# Reading an antibody interface with a Pseudomonas DUF2591 protein

The target is a DUF2591 domain-containing protein from Pseudomonas: MTDLIEVKTADLAGEALNWAVAVVAHGKVYVYPDGGLCPPEGTVSMNDDDGTLWVNSGGFHPKDQWAPSTNWAQGGPLFDEHWPTFSFAEGLVRAEVIVASGQMFSAIGPDYLVAACRAIVAARHGEPINVPKELTP

The starting antibody Fv, numbered sequentially along each chain, is: VH: EVQLVQSGGDLVQPGGSLRLSCAVSGFSKTHKSMTWVRQAPGRGLEWVSLIDLFGETTYADSVKGRFTISRDNSKNTLYLQMNSLRVEDTAVYYCAREVWDQKEDKLSSYWGQGTLVTVSS VL: DIQMTQSPSALSASVGDRVTITCQASQDINGWRNWYQQKPGKAPKLLIYDLSNLQTGVPSRFSGGGSGTDFTFTISSLQPEDIATYYCHQMWSDRRTFGQGTKVELK

Predicted structure:
Amino acid sequence: MTDLIEVKTADLAGEALNWAVAVVAHGKVYVYPDGGLCPPEGTVSMNDDDGTLWVNSGGFHPKDQWAPSTNWAQGGPLFDEHWPTFSFAEGLVRAEVIVASGQMFSAIGPDYLVAACRAIVAARHGEPINVPKELTP
Amino acid sequence: EVQLVQSGGDLVQPGGSLRLSCAVSGFSKTHKSMTWVRQAPGRGLEWVSLIDLFGETTYADSVKGRFTISRDNSKNTLYLQMNSLRVEDTAVYYCAREVWDQKEDKLSSYWGQGTLVTVSS
Amino acid sequence: DIQMTQSPSALSASVGDRVTITCQASQDINGWRNWYQQKPGKAPKLLIYDLSNLQTGVPSRFSGGGSGTDFTFTISSLQPEDIATYYCHQMWSDRRTFGQGTKVELK
Repeated sequence: MTDLIEVKTADLAGEALNWAVAVVAHGKVYVYPDGGLCPPEGTVSMNDDDGTLWVNSGGFHPKDQWAPSTNWAQGGPLFDEHWPTFSFAEGLVRAEVIVASGQMFSAIGPDYLVAACRAIVAARHGEPINVPKELTP
Repeated sequence: EVQLVQSGGDLVQPGGSLRLSCAVSGFSKTHKSMTWVRQAPGRGLEWVSLIDLFGETTYADSVKGRFTISRDNSKNTLYLQMNSLRVEDTAVYYCAREVWDQKEDKLSSYWGQGTLVTVSS
Repeated sequence: DIQMTQSPSALSASVGDRVTITCQASQDINGWRNWYQQKPGKAPKLLIYDLSNLQTGVPSRFSGGGSGTDFTFTISSLQPEDIATYYCHQMWSDRRTFGQGTKVELK
């Protein structure tokens, strides 16, 4: 019924990556305006007109775009929650997340936020992840 | 321009079934949240059902288990399948959509022309 | 469901009169309290959204307000073309309920 497509975590970028992080953080992404203003504060909604992602304000129209892969105020707290470690080679960042079982998940990106977001999605959700087709190139 | 064009209204007997259609044009994407609203003769507006852009559905208690909202993205068409129809389901049925413009902080509301469903023996 | 209790169910007024319609929600809602106008044989038309914002093209004699569970809709100076039924509506939740309507007639 929904137009979701499968994407490997290594290929997640931009809005598709931001979507995937929201799924990990909150279990789902809500829809704006059809879900109204009652989704829990801090969760994420997708605007059904243009596909943009927003942080729910718990009773107010959302004003903050959800972009943890580029916005340090949103992506940075994920480091405290998921404890990624980083290494660098050839102008790229590698992020590693170790889960309770001891299994390690890694991802590469052009910067800390992209690499960490990819690794967190791989560790907490796994491969592949379904994302809305409209968020992919 | 945005248009919601409805069809499928009819006279049916109690216990019968009917499917309403709402053809949608003028929006840039086919996966839009849509609603059905009905109005019994001489009565007020009653929300019936919603389908969101992910296909998740909600229903008014009065129709839950009997009505099914759906859409066909290839035809850009919204449906309402009505089963186990009752006399009290007699109404003009509207399809509708509300759109929030995030940049302008503005709500727009779009409605079909309405289609009459009569449930009578 | 959020019940929207609208009053009065009908009213008669003269051209130029101030008309006030009230709506009470069964729970505290903070936003997306809308007002629709419906004329016979036509689909509803959105006049006011999110409590007090006028839709494009809606005359300034229309206004909305209120707080908590209580909302108001006002026509500051009734005109003949304002004869219609008015509905309050909420989009606070995905179960988008309406008030029962207020029929406004000329005296």

Nothing here was measured in a lab; every structure and every outcome is a computed prediction.

## 1. Heavy F54W/G55L/W100K and light N30Q

Heavy F54 rests against target T2, W19, V29, V31 and M46, and heavy W100 against target Y32, P33 and H61. Heavy G55 and light N30 only graze the target. What happens when all four change?

The mutant is predicted to impair binding severely, and no reliable pose emerges. Added bulk in CDR-H2 or the loss of the ring at heavy 100 could be responsible. The starting design remains the incumbent, the best so far.

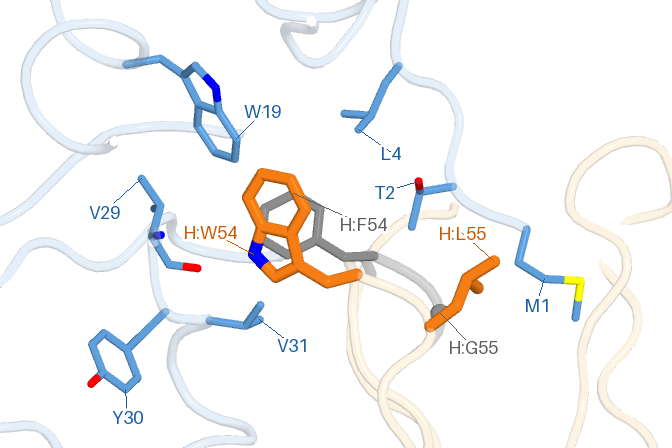
Heavy F54W/G55L laid onto the earlier pose near target T2, W19 and V31, with old side chains gray, new ones orange and target residues blue. Each close-up shows one of several predicted models, with close polar atoms joined by dashes; the description keeps to bonds found in a majority of the models.

## 2. Heavy K29R

This CDR-H1 lysine hydrogen-bonds to the backbone of target D50. Does it matter which positive residue sits here?

It does: arginine is predicted to improve binding. It hydrogen-bonds to the target's D48 backbone, lies against D49 and D50, and forms a salt bridge with E134. Its broad guanidinium group probably serves this acidic patch better than a single amine. The mutant becomes the incumbent.

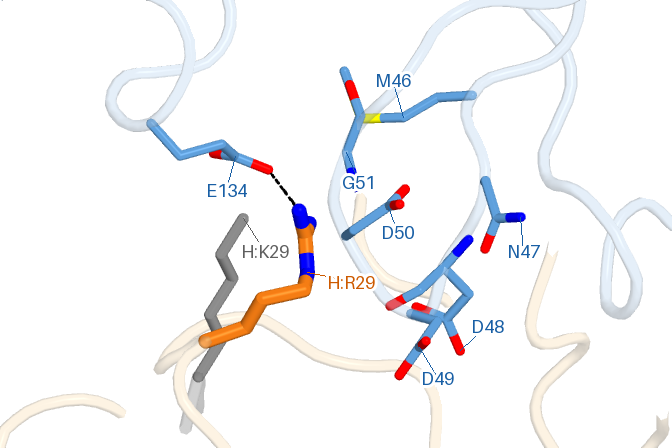
Heavy K29R beside target D48, D49, D50 and E134.

## 3. Heavy H31S/F54L/D101N and light W32F

Heavy H31 touches target D3, heavy F54 covers target V29, V31 and M46, and heavy D101 sits near the like-charged target D49. Light W32 meets target Y32, P33 and H61. How do three smaller side chains and one less charge fare?

Together they are predicted to improve binding, and all four are carried forward. Heavy S31 hydrogen-bonds to target D3, heavy L54 keeps target V31, and light F32 adds target L37. Heavy N101 plausibly relieves repulsion, though no single substitution can claim the gain.

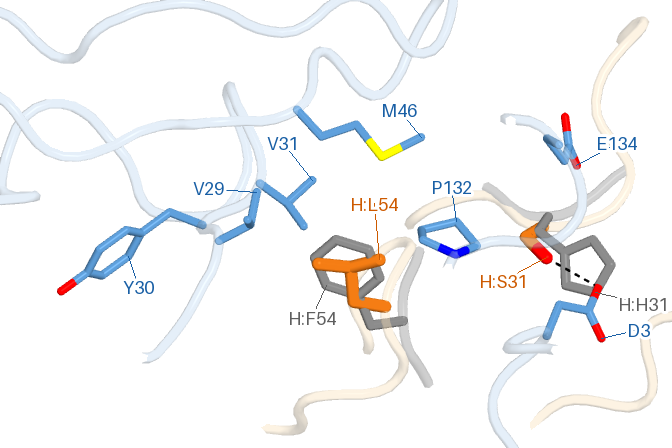
Heavy F54L/H31S near target D3, V29, V31 and M46.

## 4. Heavy Q102P/S108R and light N30K/S93E

Heavy Q102 hydrogen-bonds to target N47 and the P62 backbone and leans on target W54. Heavy S108 has no lasting contact, while light N30 and S93 brush target loops. What does this combination do?

It is predicted to impair binding greatly. Heavy R108 gains a salt bridge with target D49, but proline forfeits both hydrogen bonds, and heavy S33, L50 and D52 lose contacts with target D34. Those losses may outweigh the new charge pair.

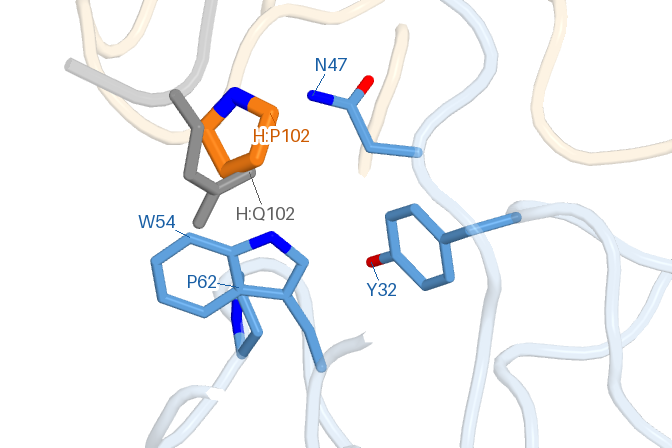
Heavy Q102P among target Y32, N47, W54 and P62.

## 5. Light N30K

The incumbent's light N30 skims target L37, G59 and F60. What does lysine do on its own?

Predicted binding is impaired, though less than in the previous mutant. Lysine just reaches target F60 and finds no acidic partner, while heavy R29 loses its hydrogen bond to target D48. The local contacts do not explain the cost.

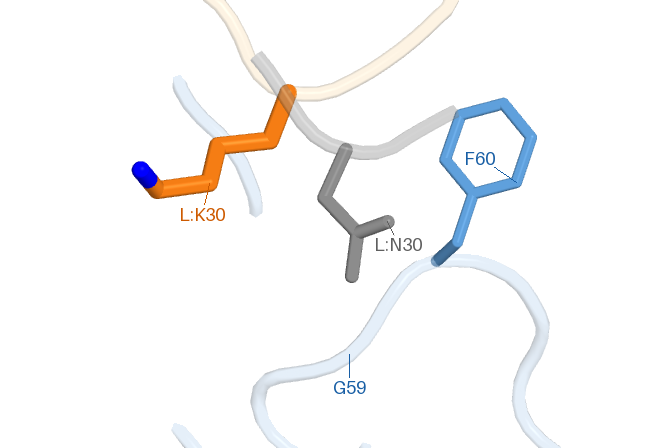
Light N30K beside target G59 and F60.

## 6. Heavy L54N/G55S/E98Y and light G31K

Heavy L54 sits on target V31. Heavy G55, heavy E98 and light G31 lie at the fringes of target T2, P33 and L37, respectively. How does the interface respond?

A large impairment of binding is predicted, with no dependable pose. Asparagine may suit the nonpolar patch poorly, and replacing two glycines could strain their loops, but these effects cannot be separated.

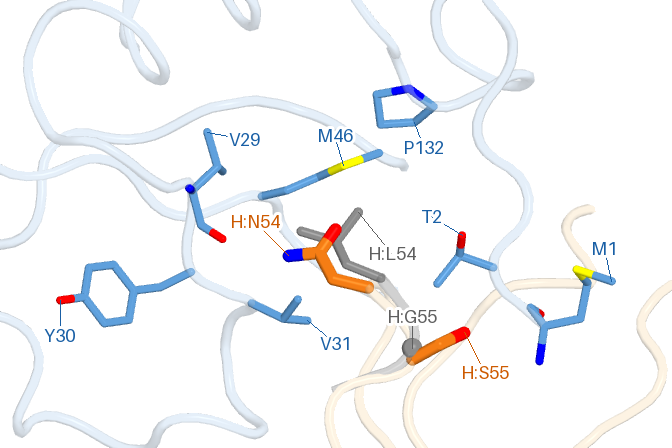
Heavy L54N/G55S laid onto the earlier pose near target T2, V29 and V31.

## 7. Light S93Y

This CDR-L3 serine makes glancing contact with target D34, G35, G36 and C38. What would a large ring bring?

Tyrosine is predicted to impair binding sharply. Its backbone hydrogen-bonds to the backbones of target D34 and G35, yet heavy L50 and D52 lose their contact with D34. The ring may be accommodated only by disturbing the neighboring fit.

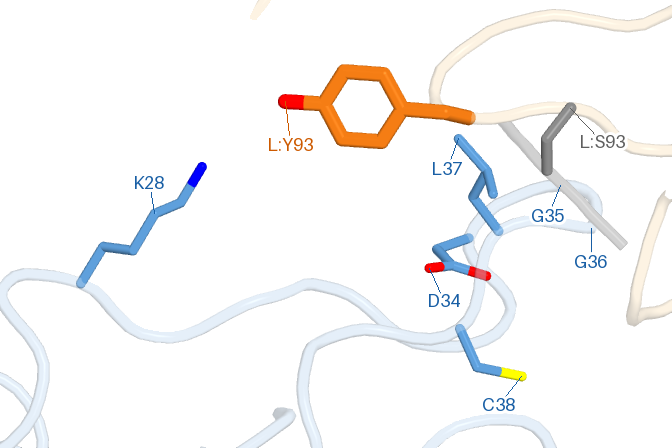
Light S93Y beside target D34, G35, G36 and C38.

## 8. Light M91N

Light M91 lies against target P33. What follows when a shorter, polar residue takes its place?

This substitution is predicted to improve binding and joins the incumbent. Asparagine contacts target L37, and light F32 gains target G59 and F60, although heavy S31 loses its hydrogen bond to target D3. The shorter side chain may let the light chain settle differently against these loops.

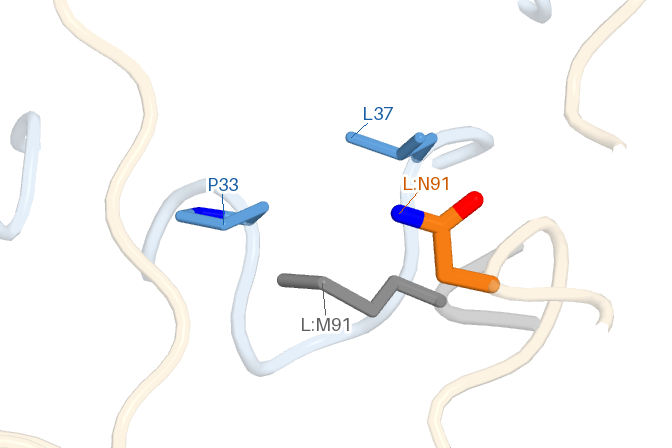
Light M91N near target P33 and L37.

## 9. Heavy L54F/R97E and light F32K/D94P

Heavy L54 now touches target T2, W19 and V31, and heavy R97 forms a salt bridge with target D48. Light F32 covers target L37 and G59 through H61, and light D94 touches target G35. Where do these substitutions lead?

The prediction is badly impaired binding, without a credible pose. Phenylalanine at heavy 54 supported a pose earlier, so suspicion falls more on the charge reversal facing target D48 or the lost light-chain ring.

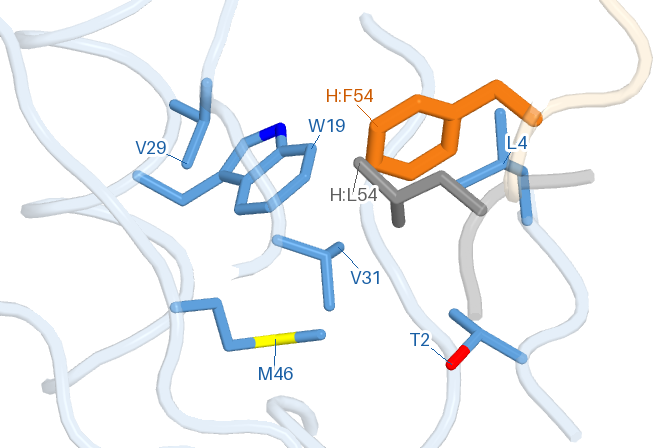
Heavy L54F near target T2, W19, V31 and M46.

## 10. Light D50S

This CDR-L2 aspartate touches and hydrogen-bonds to target H61. Can serine do the same job?

Apparently not: it is predicted to impair binding heavily, and no trustworthy pose remains. Serine is shorter and uncharged, so it probably cannot replace the carboxylate as the histidine's partner.

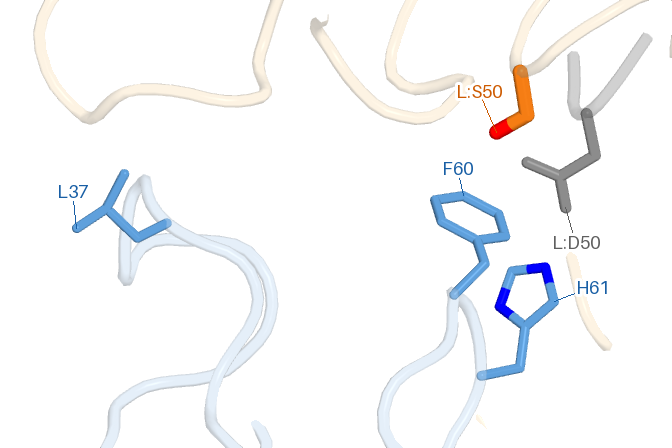
Light D50S near target L37, F60 and H61.

## 11. Light F32Y

Light F32 nestles against target L37, G59, F60 and H61. What difference does one hydroxyl make?

A large one, as tyrosine is predicted to impair binding. It hydrogen-bonds to target Y32 and the G59 backbone but gives up L37 and F60. Satisfying the hydroxyl may pull the ring from a better nonpolar seat.

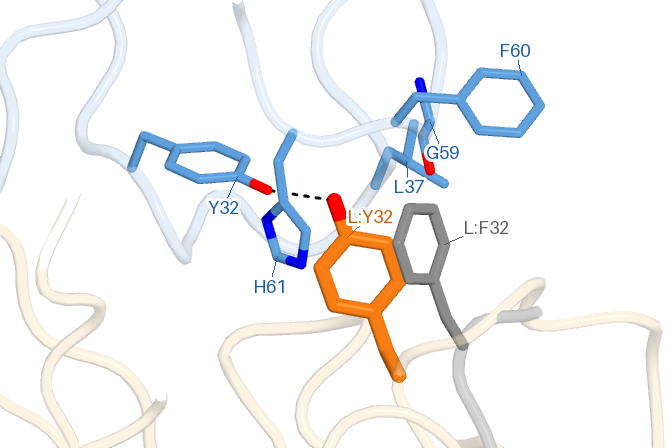
Light F32Y among target Y32, L37, G59, F60 and H61.

## 12. Heavy L50Y/V99I/W100F and light D50T

Heavy L50 and V99 touch target D34 and D49, respectively. Heavy W100 spans target Y32, P33 and H61, and light D50 hydrogen-bonds to that histidine. How does this set compare?

The mutant is predicted to impair binding substantially, and the pose moves. Heavy Y50 hydrogen-bonds to target D48, but heavy F100 loses target Y32 and P33, and light T50 trades target H61 for F60. Losing the aspartate is a plausible contributor, given the serine result.

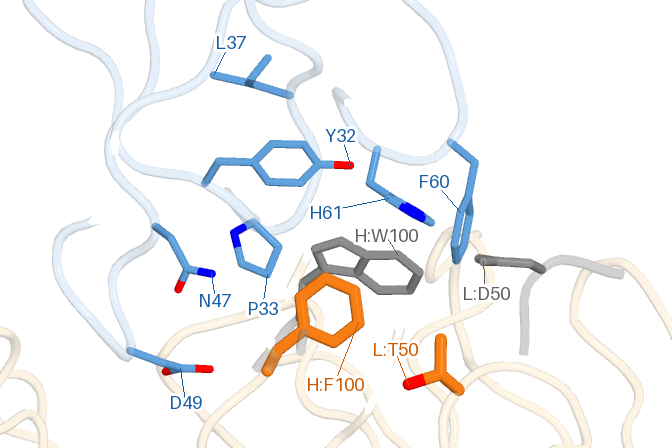
Heavy W100F and light D50T near target Y32, P33, F60 and H61.

## 13. Heavy S33Y/L53I/L54I and light N91I

Heavy S33 hydrogen-bonds to target D34 and D48. Heavy L53 and L54 share the patch around target V31, and light N91 touches target L37. What comes of one tyrosine and three isoleucines?

Binding is predicted to be greatly impaired, and the model settles on no convincing pose. Tyrosine may crowd the space between the two aspartates, though isoleucine's branching near the backbone could also interfere.

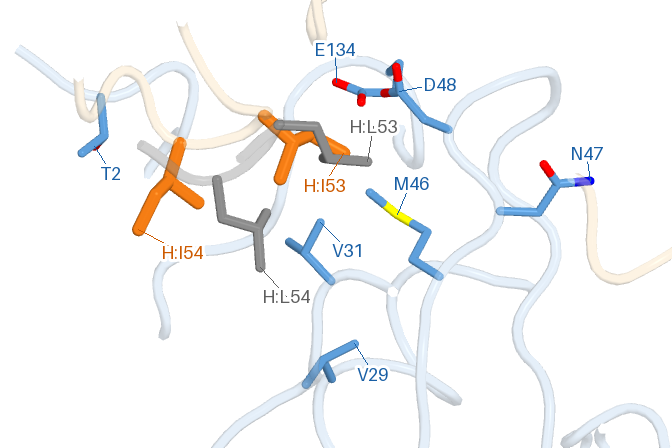
Heavy L53I/L54I near target T2, V31, M46 and D48.

## 14. Heavy S33H/R97K/W100Q and light W92F

Heavy S33 and R97 both engage target D48, and heavy W100 lies on target Y32, P33 and H61. Light W92 touches target C38 and G59 and pairs backbones with L37 and C38. Can these replacements fill those roles?

They are predicted to impair binding drastically, leaving the pose unresolved. Keeping a positive charge at heavy 97 and a ring at light 92 does not suffice here, but the cause remains uncertain.

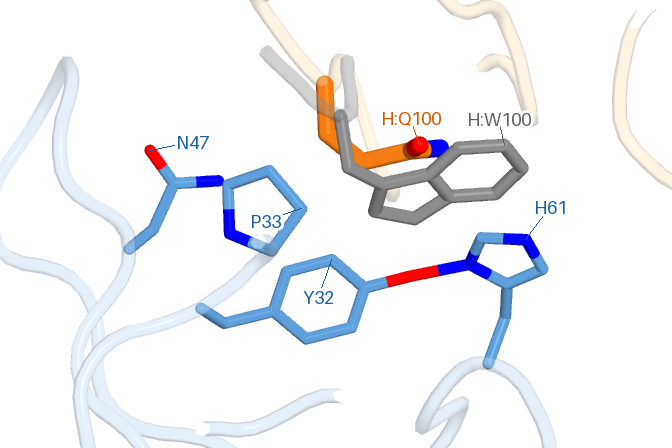
Heavy W100Q near target Y32, P33, N47 and H61.

## 15. Heavy L53R

Heavy L53 contacts target V31, M46 and D48, and its backbone hydrogen-bonds to target T2. How does arginine fare so near the acidic loop?

It is predicted to impair binding strongly. It gains a salt bridge with target E134 and a hydrogen bond to the D48 backbone, while heavy R29 loses its own bond to that backbone. The two arginines may compete for one site.

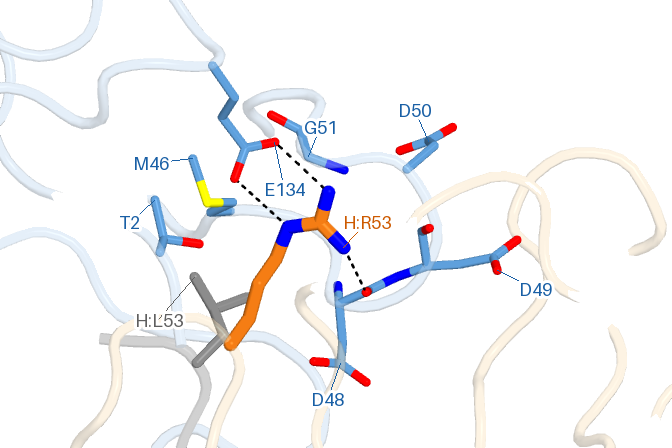
Heavy L53R near target M46, D48, G51 and E134.

## 16. Heavy K32Y/E98I/W100S and light D94M

Heavy K32 grazes target D48, and heavy E98 sits near the like-charged target D34. Heavy W100 covers target Y32, P33 and H61, and light D94 touches target G35. What is the net effect?

This mutant is predicted to impair binding, though not drastically. Heavy I98 removes the like charge and contacts target D34, but heavy S100 makes only faint contact and heavy S33 loses D34. Lost packing may outweigh the electrostatic relief.

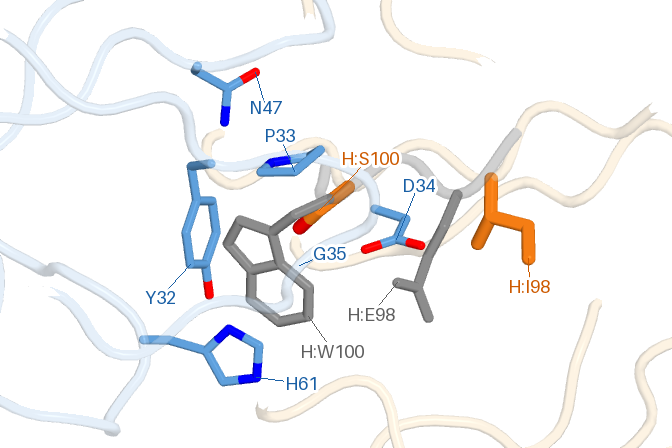
Heavy W100S/E98I near target Y32, P33, D34 and H61.

## What does this target want?

The best design is mutant 8, carrying heavy K29R/H31S/F54L/D101N and light W32F/M91N. Its predicted binding is much improved over the start, with moderate confidence in the interface.

Its sequence is: VH: EVQLVQSGGDLVQPGGSLRLSCAVSGFSRTSKSMTWVRQAPGRGLEWVSLIDLLGETTYADSVKGRFTISRDNSKNTLYLQMNSLRVEDTAVYYCAREVWNQKEDKLSSYWGQGTLVTVSS VL: DIQMTQSPSALSASVGDRVTITCQASQDINGFRNWYQQKPGKAPKLLIYDLSNLQTGVPSRFSGGGSGTDFTFTISSLQPEDIATYYCHQNWSDRRTFGQGTKVELK

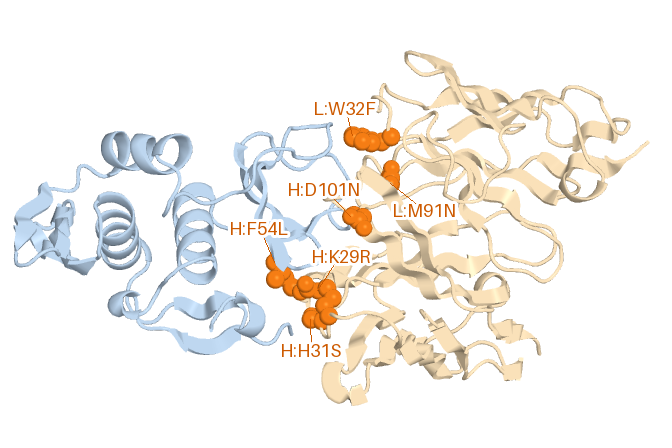
The final complex, with the target pale blue, the binder pale orange and side chains that differ from the start as orange spheres.

Around target D34, D48 and E134, the predictions favor arginines at heavy 29, heavy 97 and light 96, with a small hydrogen-bonding serine at heavy 33. The nonpolar patch around target V31 suits leucines at heavy 53 and 54. Tryptophan at heavy 100 covers target Y32, P33 and H61, although it was never replaced alone.

Around target L37 and G59 through H61, the predictions favor phenylalanine at light 32, aspartate at light 50 and asparagine at light 91, alongside the backbone pairing of light W92. They disfavor tyrosine at light 32 or 93, lysine at light 30, serine at light 50 and arginine at heavy 53. Above all, they warn against new hydrogen bonds or salt bridges that displace existing contacts.